Substitutions in a minibinder against a pyridoxamine 5'-phosphate oxidase family protein

The target was a pyridoxamine 5'-phosphate oxidase family protein from Intrasporangiaceae, possibly a single domain of it.

Target sequence: MTRGDGVVSKIGREESWQLLRSTSFGRIGYRLRGRTRITPVNYVVDGSRIVFRTAEGSKFFALKIEDDVALQTDHYDEDHAWSVLVHGIAREITDEPGTADVVARLRPWVPTRKDHVFAIDVDKVRGRRFVLDRSPDWAI

Starting binder sequence: RSPEEIFEEFKRDYRKYREDFRREAPSLTLEEMLESLELLALYTEKKIRLIEALGSPEDQEYIEKVASLGEIYGAELLADVIAAYKAQQ

Backbone model:
């Protein structure tokens, strides 16, 4: 038995976008003073862009300095997992027309904070599916 | 994009960042406060490089404007760091 055969398979572009739309939580990867940071993020898909917000000044400025970002989301259960990784360019959209409507779809809403709103203009989407195991050998 | 648009963005973004710093400062460590100064310097350098890349006749004027204002903003933010650190003591 080769448990590695078919353990990882590619997800097509259309299905990868559907999976991105199916959830609203992931992680964003960005640069801060030459270091890679990964933080949790709530997001919404807006057409072919991914929208998120931050109230953190250092993250705001870091994204203005180096706008190349990654976003990742996943899901797993006992038998299967999927992961979607996005690369793109983050651009501030806080004051653009129509942003308020997109922001209304973000969760959770925090009315007392001044948030900066960003869109990721996506250039690559990669989806992968994993078969985790039909039964754990160690359990016997 | 024009050098003037980059310069106006530089001013606008600094104001937003300074507001964020002042709001967050009571909960920042000194190391995090000093990080804000480094980020401002990096952002100023980024804007200068963007203007240089345009290659327009106005480049030198706006490079000088960004550099000069960046020094003023650095002094302002340093004063904010000093005030915030003293308030924590």
């Amino acid at each position: 038995m080769t448990r590695g055969d078919g353990v990882v398979s590619k997800i097509g572009r259309e299905e990868s976008w559907q999976l991105l739309r199916s959830t609203s939580f992931g992680r964003i990867g960005y640069r801060l003073r030459g270091r890679t940071r990964i933080t949790p993020v709530n997001y919404v898909v807006d057409g072919s862009r991914i929208v998120f917000r931050t109230a953190e000044g250092s993250k705001f400025f870091a994204l203005k300095i180096e706008d190349d970002v990654a976003l990742q989301t996943d899901h797993y259960d006992e038998d299967h997992a999927w992961s979607v990784l996005v690369h793109g360019i983050a651009r501030e959209i806080t004051d653009e027309p129509g942003t308020a409507d997109v922001v209304a779809r973000l969760r959770p809403w925090v009315p007392t904070r001044k948030d900066h709103v960003f869109a990721i203009d996506v250039d690559k989407v990669r989806g992968r599916r994993f078969v985790l195991d039909r039964s754990p050998d160690w359990a016997i | 994009r024009s050098p003037e648009e980059i310069f106006e963005e530089f001013k606008r973004d600094y104001r937003k960042y300074r507001e964020d710093f002042r709001r967050e400062a009571p909960s920042l460590t000194l190391e995090e406060m000093l990080e804000s100064l480094e980020l401002l310097a990096l952002y100023t350098e980024k804007k200068i490089r963007l203007i240089e890349a345009l290659g327009s006749p106005e480049d030198q004027e706006y490079i000088e404007k960004v550099a000069s204002l960046g020094e003023i903003y650095g002094a302002e933010l340093l004063a904010d760091v000093i005030a915030a650190y003293k308030a924590q003591q």

Every structure here, and every verdict on whether binding rose, fell or held, came from computation rather than measurement.

1. Once K16R was introduced into the binder's first helix, the predicted interaction with the target strengthened greatly. The lysine had rested against the target's F60 and H116 and formed salt bridges with its E92 and D95. Arginine kept both ring contacts and the bridge to E92, but gave up D95 and came near the target's like-charged K64. The binder's D20 also stopped packing against H116. These contacts alone did not explain the gain, although arginine's flat guanidinium group may suit a site that combines aromatic rings with an acid. This design became the parent sequence.

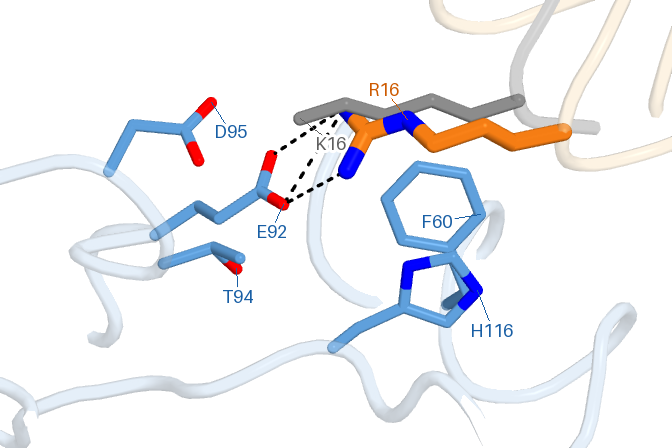
K16R, with the old side chain in gray, the new one in orange, and the target's F60, E92, T94, D95 and H116 in blue. Dashes in these pictures mark polar contacts in a single prediction; some don't hold up in repeat predictions, and the text doesn't count them.

2. In the next design, A79S left the binder about as sticky toward the target as the parent sequence, by prediction. Position 79 lay in the third helix, where neither alanine nor serine made steady contact with the target. Elsewhere, a salt bridge between the binder's E35 and the target's R37 disappeared, at no evident cost. We can infer that a small polar group was tolerated here but had little to offer. The substitution was not kept.

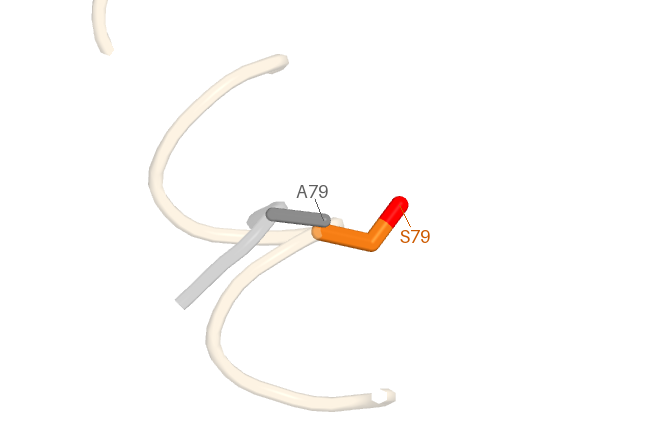
A79S, with no target residue near enough to be drawn.

3. Given L39A, the model expected sharply diminished binding. The leucine, in the binder's second helix, had nestled against the target's L32, R33 and S58. With alanine, the binder could not be placed reliably on the target, so there were no new contacts to interpret. A methyl group reaches much less far than leucine's side chain, and the likely cost was nonpolar surface that had helped seat this helix. L39 stayed.

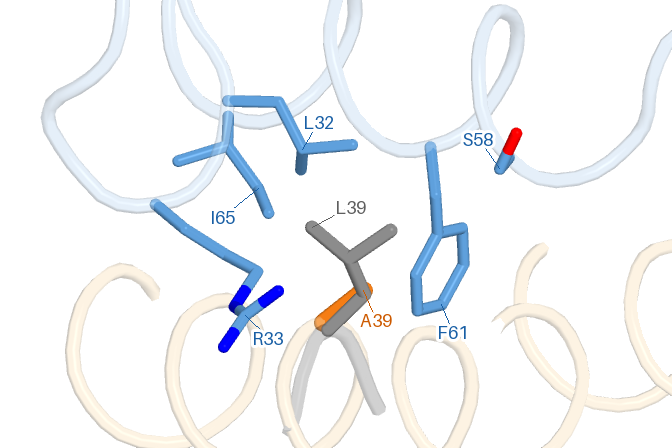
L39A beside the target's L32, R33, S58, F61 and I65.

4. With A67R in place, the predicted interaction strengthened. This third-helix position had no lasting contact with the target as either alanine or arginine. The one change in contacts came in the binder's first helix, where D20 again packed against the target's H116. The effect was presumably indirect, perhaps through the binder's overall charge or the set of its helices, but the contacts did not establish a cause. The parent sequence now carried both K16R and A67R.

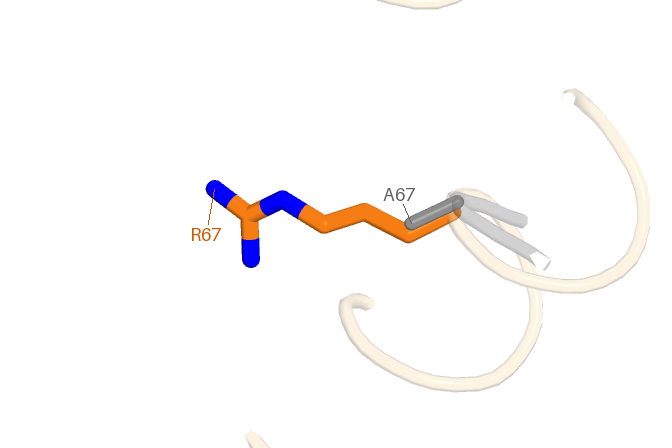
A67R, with no target residue within drawing range.

5. E24Q rendered the binder less sticky toward the target in the prediction. Glutamate at this first-helix position had formed a hydrogen bond to the backbone of the target's G57, and glutamine formed one too, so the contacts gave no explanation. One possibility is that a charged carboxylate accepts a backbone hydrogen bond better than a neutral amide does, especially near the start of a helix, where G57 sat. E24 was retained.

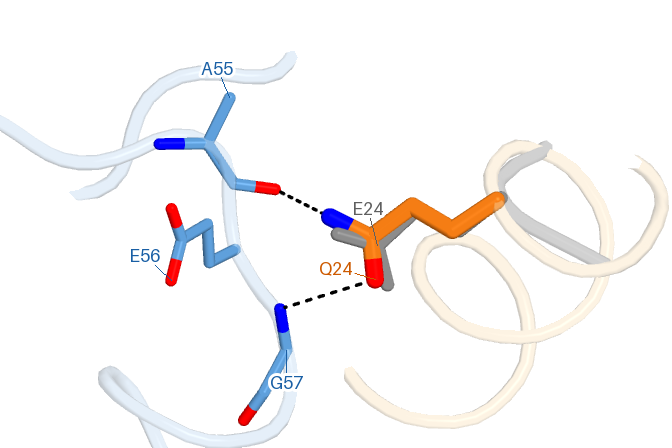
E24Q next to the target's A55, E56 and G57.

6. Given Q60E, the model expected diminished binding. The binder's position 60 belonged to the third helix, and neither the amide nor the acid engaged the target steadily. No contact changed elsewhere to account for the decline. The added negative charge may have acted at a distance or within the binder itself, but that is conjecture. The parent sequence kept Q60.

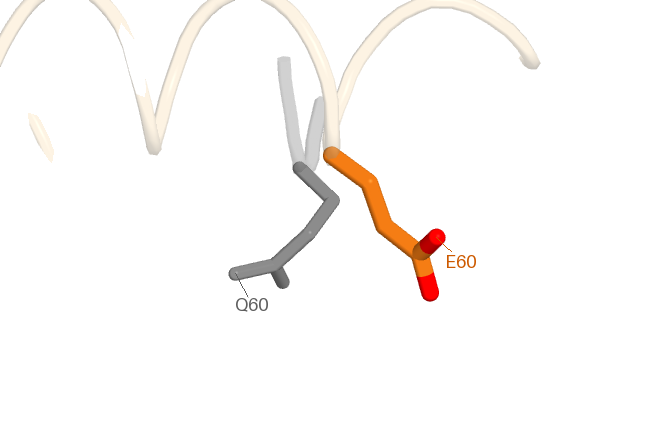
Q60E, with no target residue close enough to appear.

7. Once S68E was introduced, the predicted interaction persisted essentially unaltered. Here again, both the old and the new third-helix residue lacked a steady partner on the target. Across the binder, R16 gained a hydrogen bond to the target's H116 and moved away from its K64. Both shifts looked favorable on paper, yet they brought no clear benefit. Set beside Q60E, this design also suggested that the cost of an added acid depended on its position. It was not carried forward.

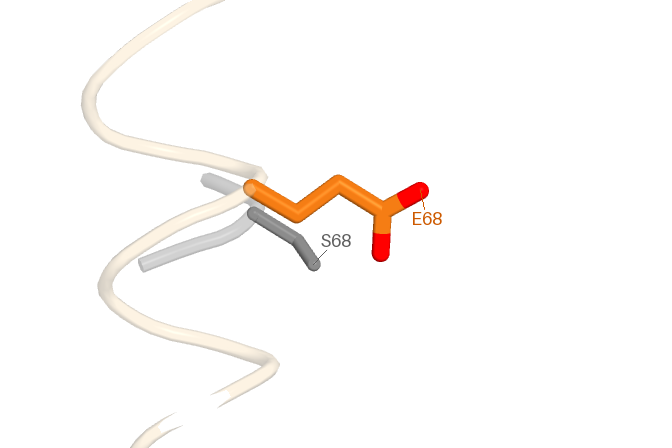
S68E, with no target residue nearby to show.

8. E19P made the binder far less sticky toward the target, as modelled. This first-helix glutamate had formed a salt bridge with the target's K114 in the starting design, but had no steady contact in the parent sequence. With proline, no dependable binding arrangement emerged. Proline lacks the backbone hydrogen that a helix needs for its internal bonding, and here it fell between the binder's interface residues R16 and D20. A distorted helix was therefore a likelier cause than the loss of the acid. E19 remained.

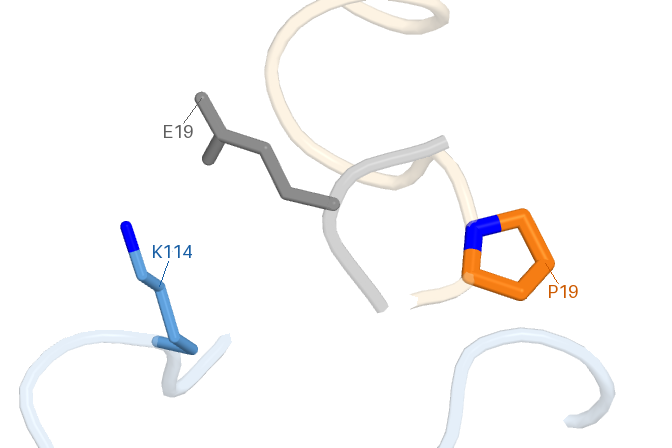
E19P near the target's K114, with the variant laid onto the parent sequence's pose.

9. Given R23M, the model expected much poorer binding. The first-helix arginine had donated a hydrogen bond to the backbone of A55, in a target loop. Methionine, long but without a donor, lay against the target's R113 instead. The binder's R16 formed a salt bridge to the target's D95 and drew away from K64, while the binder's D20 lost its packing against H116. The new contacts apparently could not make up for those that were lost, and the substitution was dropped.

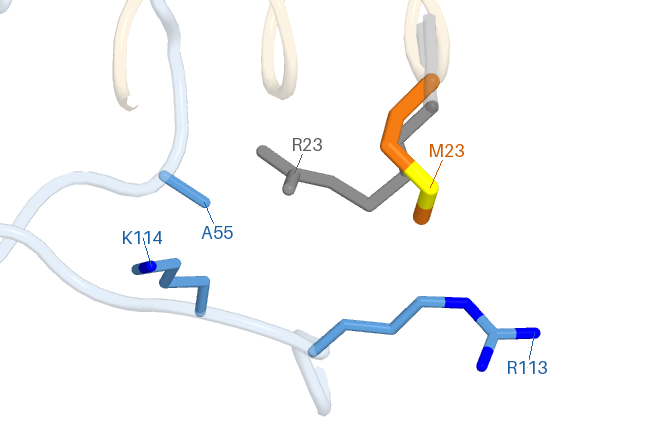
R23M with the target's A55, R113 and K114.

10. When R23D was introduced at the same position, the predicted interaction weakened severely. The short, acidic aspartate lost the bond to the target's A55 backbone, and instead packed against the target's K114 and formed a salt bridge with it. The binder's R16 again left K64, and its L39 lost contact with the target's R33. Notice that even a complementary charge pair did not rescue the design. The missing backbone bond, a loss shared with methionine, seemed the more important change, and R23 stayed.

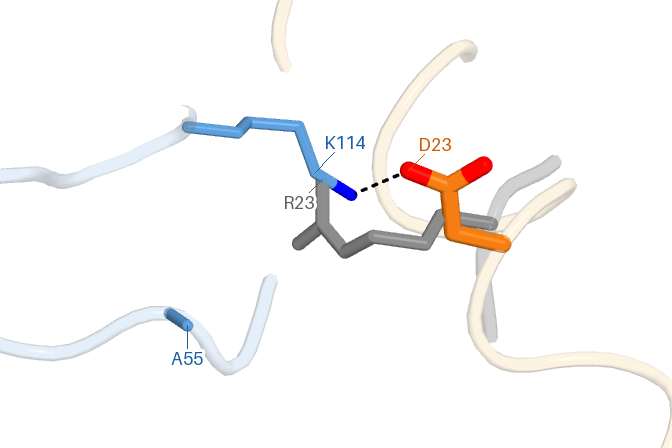
R23D with the target's A55 and K114.

11. In the model, L39I left the binder much less sticky toward the target. In the current parent sequence, the leucine touched the target's R33 and S58. Isoleucine kept R33, lost S58 and picked up L32 and F61. The target's F61 also gained the binder's D13 as a neighbor while losing its L40, and the binder's D20 and R16 pulled away from H116 and K64, respectively. Isoleucine is as large as leucine but branches nearer the backbone, which may have shifted how the helices sat. Together with L39A, this suggested that the site needed leucine's shape as well as its bulk, so leucine was kept.

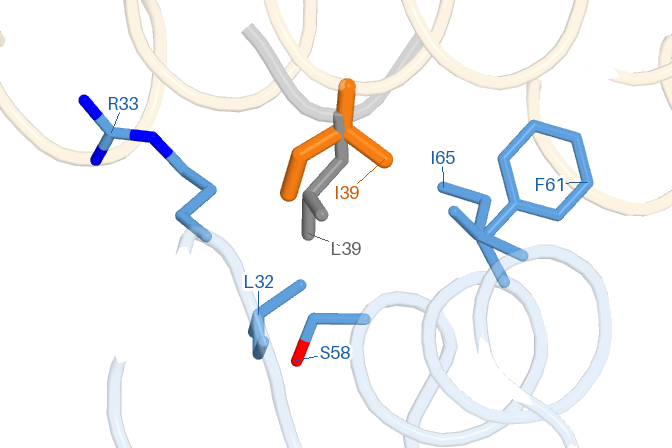
L39I among the target's L32, R33, S58, F61 and I65.

12. Given K46P, the model expected heavily diminished binding. The second-helix lysine had both leaned against the target's I65 and hydrogen-bonded to its backbone, whereas proline held no steady contact. The binder's R16 gained the bridge to the target's D95 and moved off K64, without offsetting the loss. Proline removed a long hydrogen-bond donor and probably strained the helix too, and this design could not separate the two effects. K46 was retained.

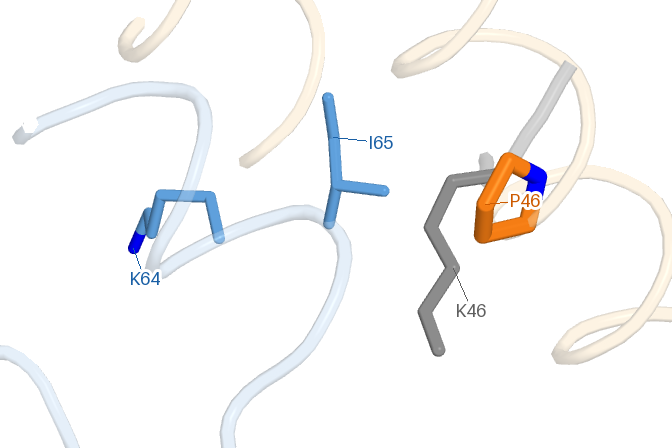
K46P beside the target's K64 and I65.

13. Once R23F was introduced, the computed interaction became far weaker. Like methionine, phenylalanine settled against the target's R113 and gave up the hydrogen bond to the A55 backbone. The binder's R16 once more paired with the target's D95 and left K64. An aromatic ring can pack well against an arginine, but it has no donor to offer a backbone carbonyl, which was apparently what this position needed. The parent sequence was unchanged.

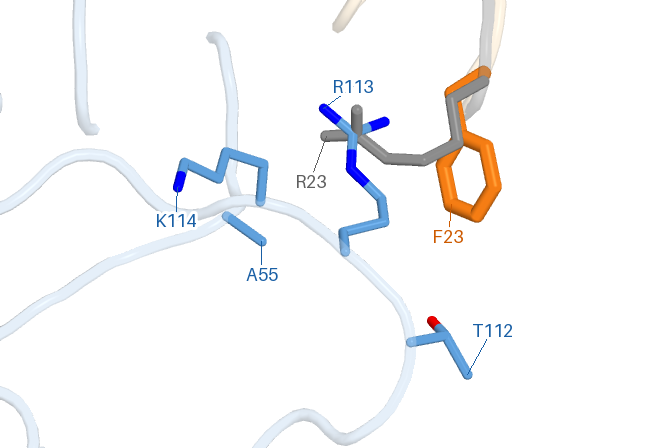
R23F with the target's A55, T112, R113 and K114.

14. L42M was predicted to make the binder neither appreciably more nor less sticky toward the target. The second-helix leucine had only grazed the target's R33 and I65, while the longer, more flexible methionine packed against both. The closer fit brought no clear gain, perhaps because the position lay at the margin of the interface. The substitution was not adopted.

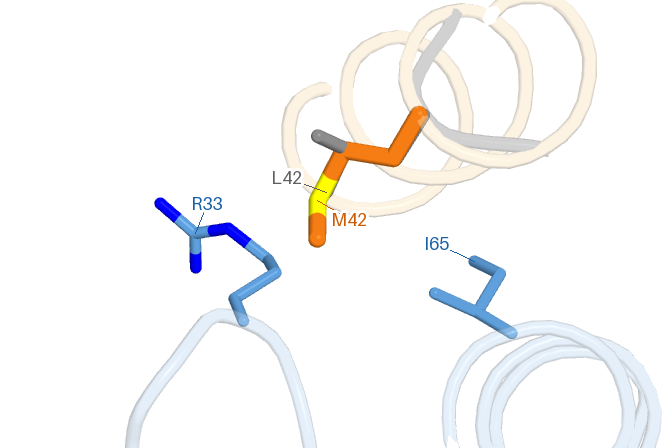
L42M with the target's R33 and I65.

15. Given R23H, the model expected greatly reduced binding. Histidine packed against the target's R113 and hydrogen-bonded to it, but did not keep arginine's bond to the A55 backbone. Thus nonpolar, acidic, aromatic and hydrogen-bonding replacements had all found a new partner, all lost A55, and all fared much worse. The simplest inference was that this site called for arginine's combination of reach and donor groups, possibly helped by its charge. R23 stayed.

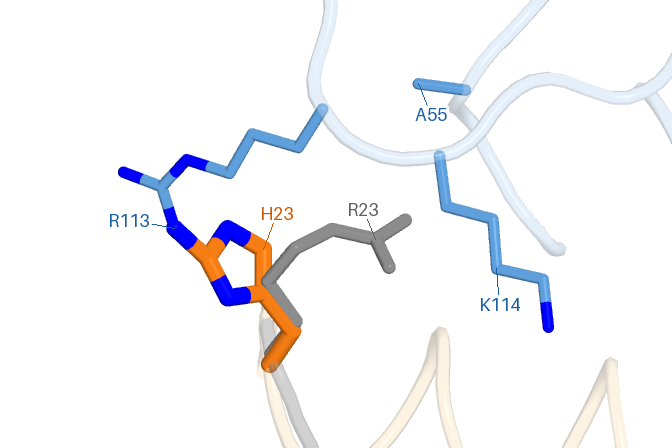
R23H with the target's A55, R113 and K114.

16. With E35Y introduced, the predicted interaction weakened substantially. The second-helix glutamate had rested against the target's L32 and R33 and formed a salt bridge with R33. Tyrosine kept L32 and made a hydrogen bond to the target's R37, but let go of R33, as did the binder's L39. The acid may have held that arginine where its neighbors could pack against it, something a bulky neutral ring apparently could not do. E35 was kept.

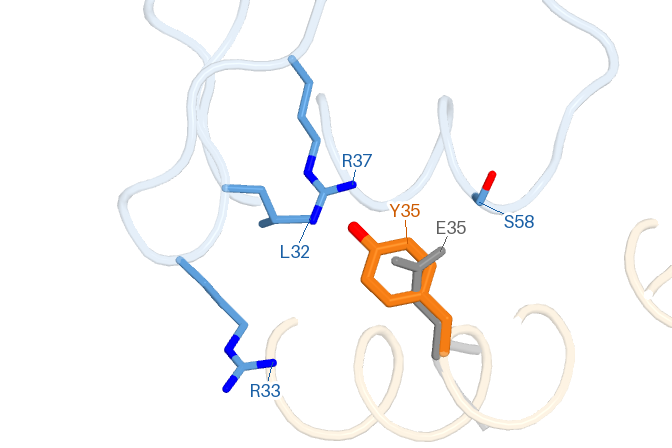
E35Y with the target's L32, R33, R37 and S58.

The best design overall was the fourth, carrying K16R and A67R. Its interface was modelled with confidence, and its predicted binding was far better than that of the starting design.

Final binder sequence: RSPEEIFEEFKRDYRRYREDFRREAPSLTLEEMLESLELLALYTEKKIRLIEALGSPEDQEYIEKVRSLGEIYGAELLADVIAAYKAQQ

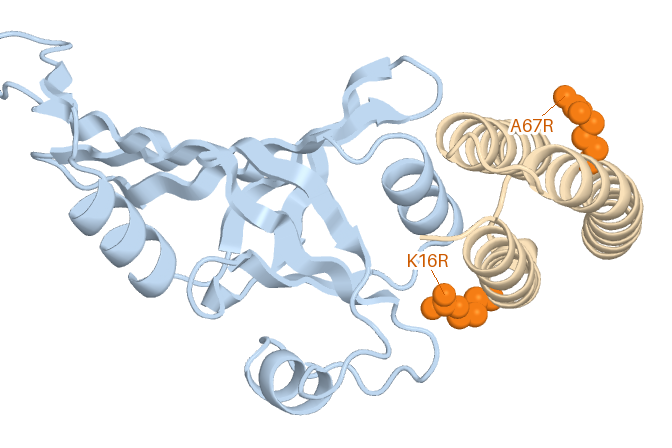
The whole final complex, with the target in pale blue, the binder in pale orange, and the side chains that differ from the start as orange spheres.

So what did this target want from a binder? On the first helix, the predictions favored arginine over lysine at 16, against the target's F60, H116 and E92. They also favored arginine at 23, reaching the backbone of A55, and glutamate at 24, bonding to the backbone of G57. On the second helix, they favored an acid at 35 for the target's R33, leucine at 39 against R33 and S58, and lysine at 46 for I65, though lysine was compared only with proline. Away from the interface, they preferred arginine to alanine at 67 and glutamine to glutamate at 60, for reasons that remained unclear.

Other binder residues supported the modelled interface but were never varied. Y17, L40 and Y43 covered the target's hydrophobic patch of F60, F61 and I65, while E9 and D13 paired with its K64, D20 bonded to its H116, and E38 paired with its R33.

The predictions argued against proline within the two contacting helices, against a smaller or differently branched residue at 39, and against trading the bonds to the target's A55 and R33 for new contacts with its R113, K114 or R37. The substitutions tried at binder positions 42, 68 and 79 made little predicted difference.